User: What surface does this nanobody cover on its target, a PqqD family protein from the Bacillus subtilis group?

Target: MKVKVHKDVIVYEEDGEIILVNMIKNKFYTLDNFSSYIWTKFSEFNDIAKLIDFISGEYKVDKITVKKDIRDFIYDLARVGIVKVYE

Starting nanobody: QVQLQESGGGLVQAGGSLRLSCAASRSISDFLAMNWYRQPPGMQRELVATIFKSGSTIYADSVKGRFTISRDRARNTVYLQMNSLKPEDTGVYYCNAIRRYPGGGPTLQYWGQGTQVTVSS

Co-folded model of the target and the binder:
Amino acid sequence: MKVKVHKDVIVYEEDGEIILVNMIKNKFYTLDNFSSYIWTKFSEFNDIAKLIDFISGEYKVDKITVKKDIRDFIYDLARVGIVKVYE
Amino acid sequence: QVQLQESGGGLVQAGGSLRLSCAASRSISDFLAMNWYRQPPGMQRELVATIFKSGSTIYADSVKGRFTISRDRARNTVYLQMNSLKPEDTGVYYCNAIRRYPGGGPTLQYWGQGTQVTVSS
Repeated sequence: MKVKVHKDVIVYEEDGEIILVNMIKNKFYTLDNFSSYIWTKFSEFNDIAKLIDFISGEYKVDKITVKKDIRDFIYDLARVGIVKVYE
Repeated sequence: QVQLQESGGGLVQAGGSLRLSCAASRSISDFLAMNWYRQPPGMQRELVATIFKSGSTIYADSVKGRFTISRDRARNTVYLQMNSLKPEDTGVYYCNAIRRYPGGGPTLQYWGQGTQVTVSS
């Protein structure tokens, strides 16, 4: 699974938290501190499986739990038009 | 509870200017951002301009260079200066304030009642 941010999304940061503006759908979406950290990792990893492994290792959380949380987050972003998911 | 009241709309000839105001019932420093939206006749409401808590701004491409969003924190008021108006700028203009949704996700939103702007040729 690979994730790409849509071109028409503006990324704004306030106090360590990210705000996403979808300029096509005219919608604002906010990320808390942890979700903002995960967001910054999307560009670093080509494959979500590698991101899951990285987070699981860094935070000492089992891969099944990390996988569920990361996938739920990605699907929420895709549903609101922030990212596109590639298999 | 947040109340927003727009004013300054009206009829203006193409090429003219208007300044919209949005008075908030509480401190605008508490919002993540404040926005102007517009709804042209028979169309969906669209984002026109944003001013974030930091003072940073964004604009729709259709209004860049002609419209300026600004604020007066002491008076809890946000403004939209509209210059070089065109007939396609006609619509109801809404003030909008947003707050973070707990845990992330869609924002909590507050809307004014709208003010009509009509630009004649």

Advisor: The site is mostly a face of beta strands, bordered by helices and a loop, with aromatic, aliphatic and acidic side chains. All structures and changes in binding here are computed, not measured. Numbering runs sequentially along each chain and follows no antibody scheme. Each step is compared with the reference, the best design so far. At first that is the starting nanobody, whose placement on the target is uncertain.

User: What does Gly105→Ile in CDR3 do?

Advisor: It is predicted to impair binding. A branched side chain replaces flexible glycine, but neither version is placed reliably enough to show why that matters.

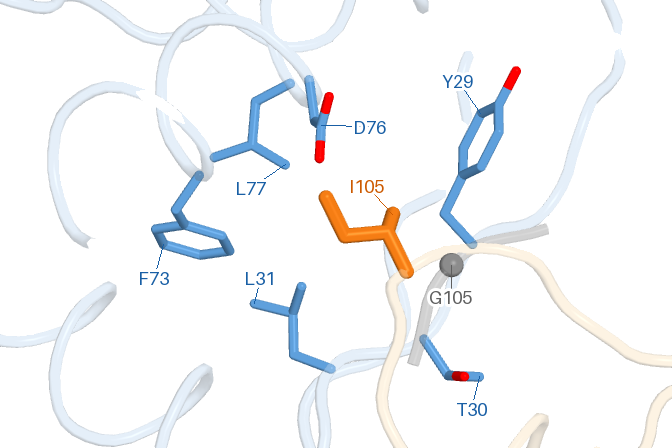
Gly105→Ile, with the old residue gray, the new one orange and target residues blue, including Tyr29, Thr30 and Phe73. Here and below, any dashes link polar atoms that lie close in one sampled model; the text goes by what most predictions agree on, which may be fewer bonds.

User: And Lys53→Ile/Ile98→Val/Gly105→His/Thr107→Ile?

Advisor: The combination is computed to be unfavorable. It alters CDR2 and CDR3 together, and no single mutation can be blamed.

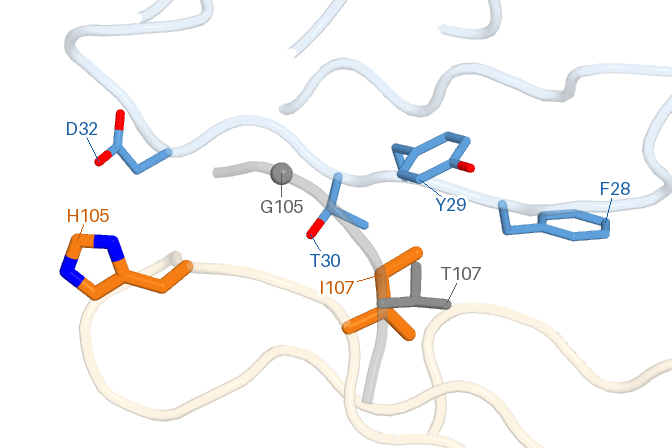
Gly105→His/Thr107→Ile near target Phe28, Tyr29 and Thr30, with the old binder laid onto the new pose.

User: What about Ile98→Leu alone?

Advisor: This variant is predicted to bind more weakly. Only the branching of a CDR3 side chain changes, and there are no dependable contacts to interpret.

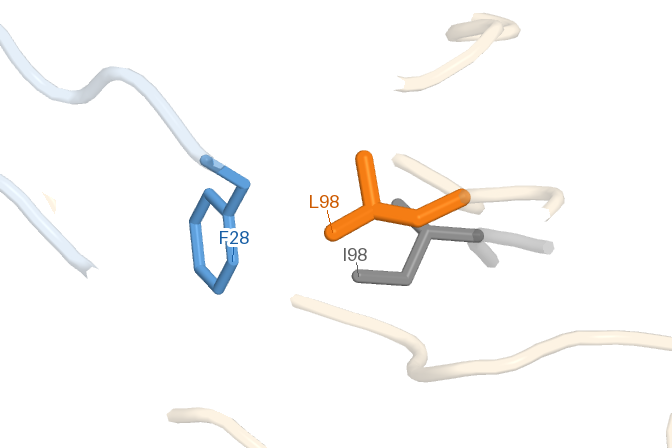
Ile98→Leu beside target Phe28.

User: How does Thr50→Asn/Phe52→Ile/Arg100→Lys/Gly105→Asn fare?

Advisor: It is expected to hurt. Among other changes, CDR2 loses an aromatic ring, but the binding geometry stays unresolved and so does the cause.

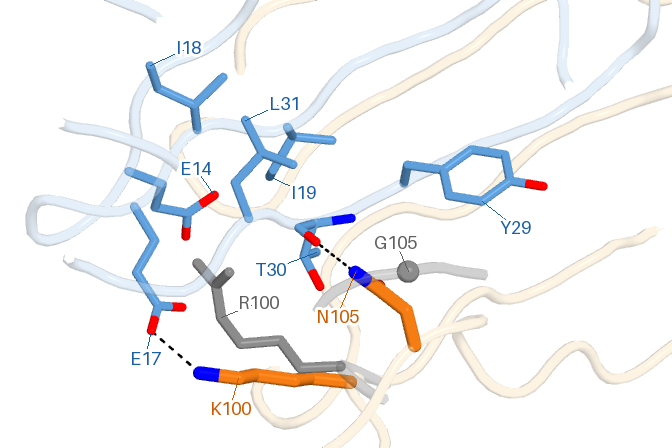
Arg100→Lys/Gly105→Asn near target Glu17, Ile19 and Thr30.

User: And Asn35→Tyr/Tyr59→Phe?

Advisor: The nanobody is predicted to bind worse. CDR1 gains a bulky ring and CDR2 loses a hydroxyl, with no trustworthy picture of what either touches.

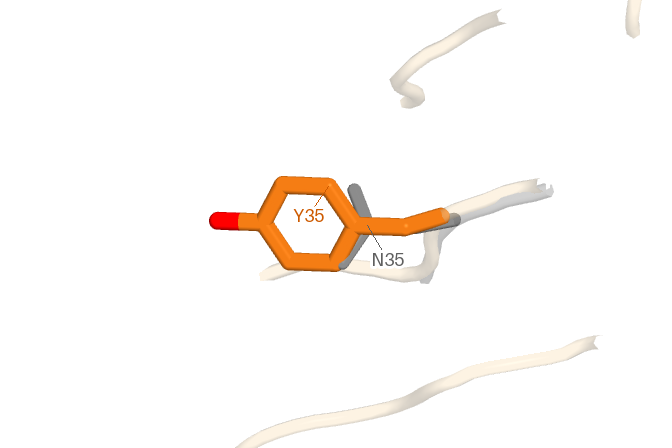
Asn35→Tyr, with the old binder laid onto the new pose and no target residue close enough to draw.

User: What comes of Ile58→Thr/Ile98→Val/Tyr101→Thr/Gly105→Arg?

Advisor: This step is predicted to impair binding. Three side chains shrink and CDR3 gains a positive charge, but the complex is too uncertain to suggest a reason.

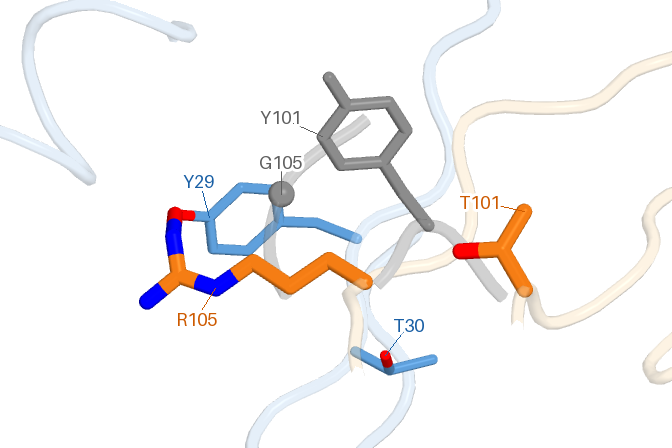
Tyr101→Thr/Gly105→Arg with target Tyr29 and Thr30, the old binder overlaid on the new pose.

User: What about Gly103→Ser?

Advisor: It is computed to be unfavorable. Serine allows fewer backbone shapes than glycine and might constrain CDR3, though without a settled pose that is a guess.

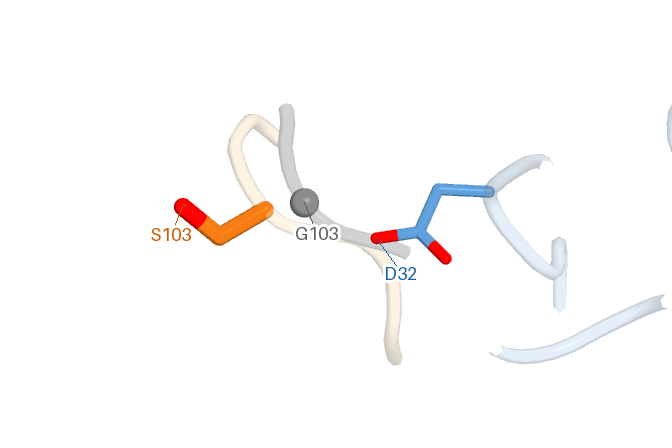
Gly103→Ser near target Asp32.

User: And Ile98→Trp?

Advisor: Tryptophan is expected to hurt. As with leucine, no reliable contacts explain the result. The starting nanobody is still the reference.

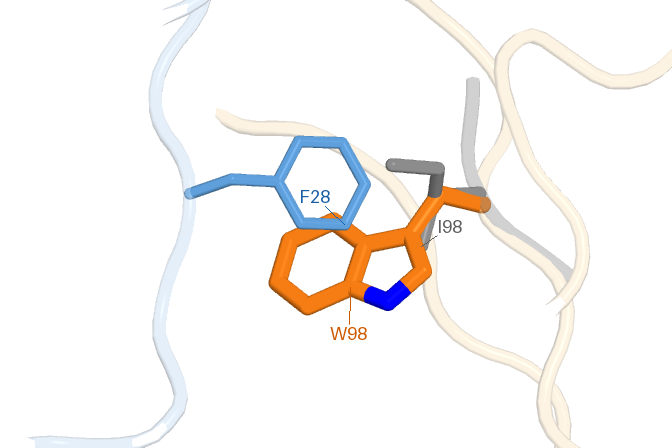
Ile98→Trp beside target Phe28.

User: What does Pro106→Glu do?

Advisor: It is predicted to improve binding, and this design becomes the reference. The nanobody now has a well-defined pose, in which Glu106 of CDR3 rests against target Tyr29 and Val80 and forms a salt bridge with target Arg79. The charge may help position the loop. Removing proline may also free the neighboring Gly105 to make its backbone hydrogen bond with the target strand at Thr30.

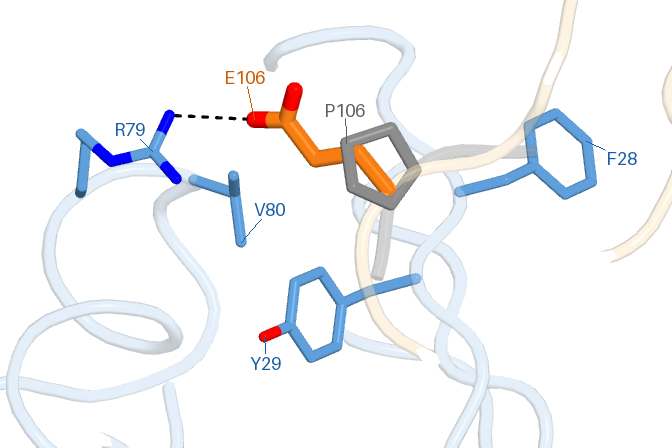
Pro106→Glu among target Phe28, Tyr29, Arg79 and Val80.

User: How about Ser54→Asn/Gly105→Lys?

Advisor: This variant is predicted to bind far more weakly, so it is dropped. In the reference, Ser54 of CDR2 hydrogen-bonds to target Tyr12, and Gly105 pairs its backbone with that of target Thr30. After the mutations, the placement becomes uncertain again. Disturbing either anchor could be responsible, and this step cannot separate them.

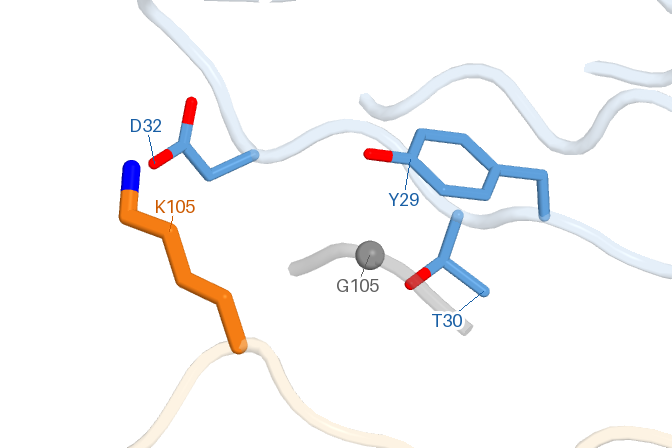
Gly105→Lys near target Tyr29, Thr30 and Asp32, with the variant laid onto the earlier design's pose.

User: And Gly104→Ser/Thr107→Pro?

Advisor: The pair is computed to be favorable, and both are carried forward. Gly104 only grazes target Thr30 and Asp32, whereas Ser104 sits against target Leu31 and hydrogen-bonds to Asp32 and Ser35. Pro107 keeps threonine's contact with target Phe28 and adds Thr30.

Elsewhere, binder Arg100 gains a hydrogen bond to the backbone of target Leu31, binder Phe52 shifts from target Phe28 to Ile19, and binder Glu106 leaves target Tyr29. Both mutations restrict the backbone and may steady CDR3 along the strand, but neither can be credited alone.

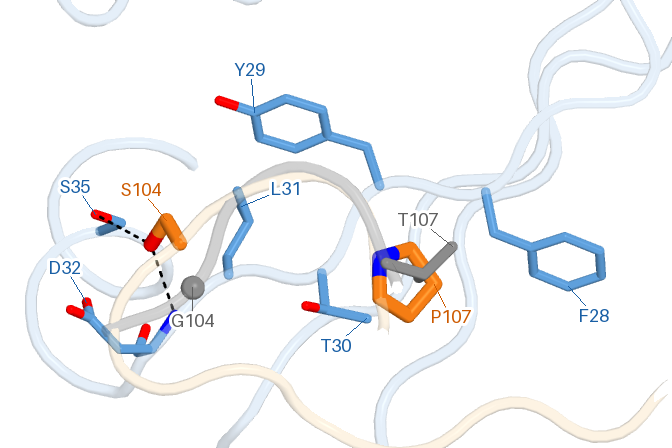
Gly104→Ser/Thr107→Pro with target Phe28, Thr30, Leu31, Asp32 and Ser35.

User: What happens with Gly105→Phe?

Advisor: The nanobody is predicted to bind more tightly and becomes the reference. Phe105 preserves the backbone pairing with target Thr30 and lays its ring against target Tyr29, Asp76 and Val80, plausibly covering surface that glycine leaves bare. Binder Tyr37 now touches target Asn26 and binder Glu106 returns to target Tyr29, while Ser104 loses target Leu31 and Asp32.

The earlier replacements of Gly105 come in a different loop sequence, mostly alongside other mutations, so they do not show that the position lacks room.

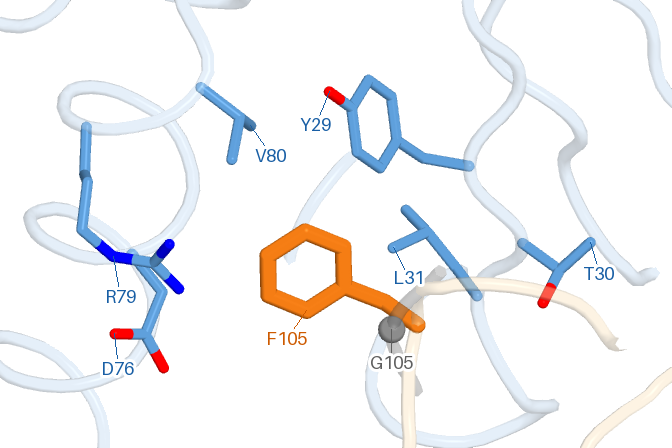
Gly105→Phe with target Tyr29, Thr30, Asp76 and Val80.

User: And Tyr101→Thr?

Advisor: Predicted binding is about the same, and the reference keeps tyrosine. Neither residue makes a lasting contact with the target, which probably explains why this CDR3 position tolerates the swap.

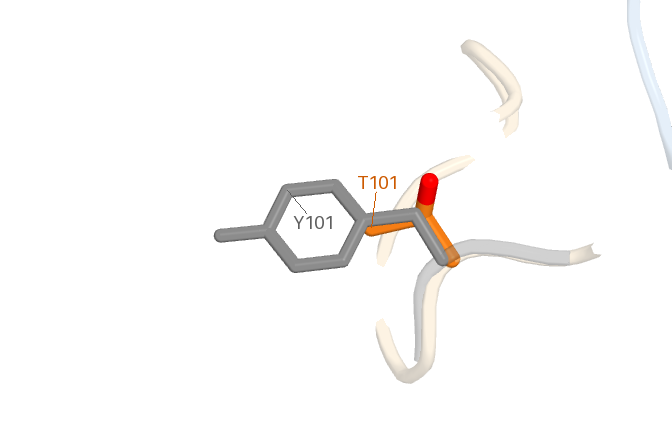
Tyr101→Thr, with no target residue near enough to draw.

User: What about Leu32→Phe/Ser56→Gly/Ile98→Leu/Phe105→Arg?

Advisor: Together they are expected to help, and all four enter the reference. In CDR1, Phe32 settles against target Ile19 and Thr30, which leucine only brushes. In CDR2, Gly56 replaces serine's packing against target Tyr12 with a backbone hydrogen bond to it. Leu98 touches target Phe28, as isoleucine does. Arg105 keeps the backbone pairing with target Thr30 and trades the ring's contacts for packing against target Phe73 and a salt bridge with Asp76. Arginine's long stem and charged tip seem suited to that aromatic and acidic patch.

Binder Ser54 also gains a hydrogen bond and packing with target Glu14, and binder Ile58 moves from target Val21 to Met23. Binder Tyr37 loses its packing against target Asn26, and Arg100 its bond to target Leu31. The credit cannot be divided. Leu98 and Arg105 each appear in earlier variants predicted to bind worse, so their value may depend on context.

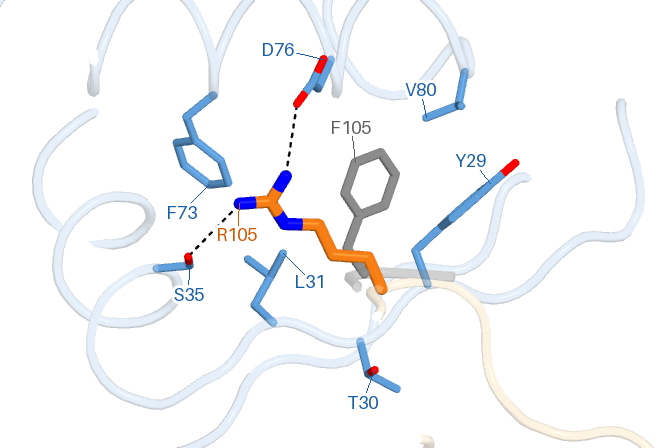
Phe105→Arg with target Tyr29, Thr30, Phe73 and Asp76.

User: How does Phe32→Ile/Lys53→Arg/Ile58→Leu/Arg105→Gly fare?

Advisor: It is predicted to bind worse, leaving the reference unchanged. Ile32 loses target Ile19 and scarcely reaches Thr30. Gly105 keeps the backbone pairing but gives up target Phe73 and Asp76. Binder Tyr37, Phe52 and Glu106 lose contacts with target Asn26, Phe28 and Tyr29, respectively.

There are gains too. Arg53 forms a salt bridge with target Glu14, which lysine hardly meets. Leu58 adds target Val21 to Ile10 and Met23, and binder Ser104 hydrogen-bonds to target Asp32 and Ser35. The losses apparently outweigh these, although no mutation is isolated.

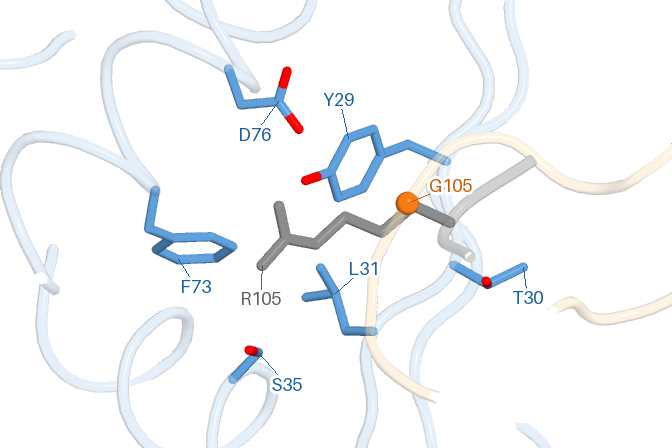
Arg105→Gly with target Thr30, Ser35, Phe73 and Asp76.

User: And Phe52→Val?

Advisor: It is computed to be strongly unfavorable, so phenylalanine stays. This CDR2 ring spans target Tyr12, Ile19 and Phe28. Valine touches target Tyr12 and Glu14 but misses Ile19 and Phe28. Nearby, binder Ser54 stops packing against target Glu14, and Gly56 loses its bond to target Tyr12. Since this is a lone mutation, it suggests that the ring both fills a hydrophobic patch and supports the surrounding loop.

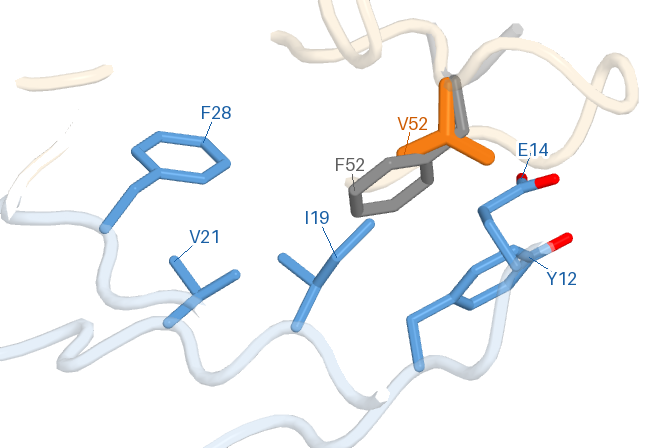
Phe52→Val among target Tyr12, Glu14, Ile19 and Phe28.

User: Which design is best overall?

Advisor: The one carrying Leu32→Phe/Ser56→Gly/Ile98→Leu/Gly104→Ser/Gly105→Arg/Pro106→Glu/Thr107→Pro. It is predicted to bind far better than the start, with a confidently modelled interface.

Its sequence: QVQLQESGGGLVQAGGSLRLSCAASRSISDFFAMNWYRQPPGMQRELVATIFKSGGTIYADSVKGRFTISRDRARNTVYLQMNSLKPEDTGVYYCNALRRYPGSREPLQYWGQGTQVTVSS

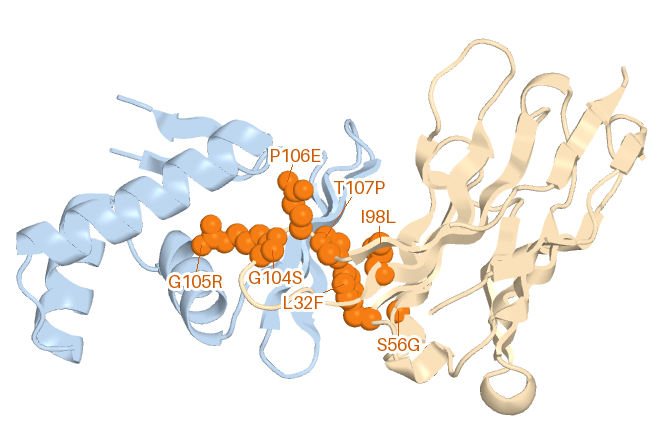
The whole final complex, with the target pale blue, the binder pale orange and side chains that differ from the start as orange spheres.

User: What does this target want from a binder?

Advisor: The predictions favor hydrophobic cover on the strand face. Binder Phe52 has the clearest support, with Phe32 joining it at target Ile19. Target Phe28 is also surrounded by binder Asn35, Leu47, Thr50, Leu98 and Pro107, while aliphatic Ile58 covers target Ile10 and Met23.

They also favor a CDR3 whose backbone pairs with target Thr30. That goes with glutamate in place of proline at binder position 106 and, in this loop, phenylalanine or arginine at 105 to reach the helix around target Asp76. Polar partners complete the modelled interface: binder Arg100 with target Glu17, small Ser54 and Gly56 with target Tyr12, and framework Tyr37 with target Asn26.

The predictions argue against shrinking Phe52 to valine, combining Asn54 with Lys105, or giving up the Phe32 and Arg105 side chains together, even when new polar contacts form elsewhere.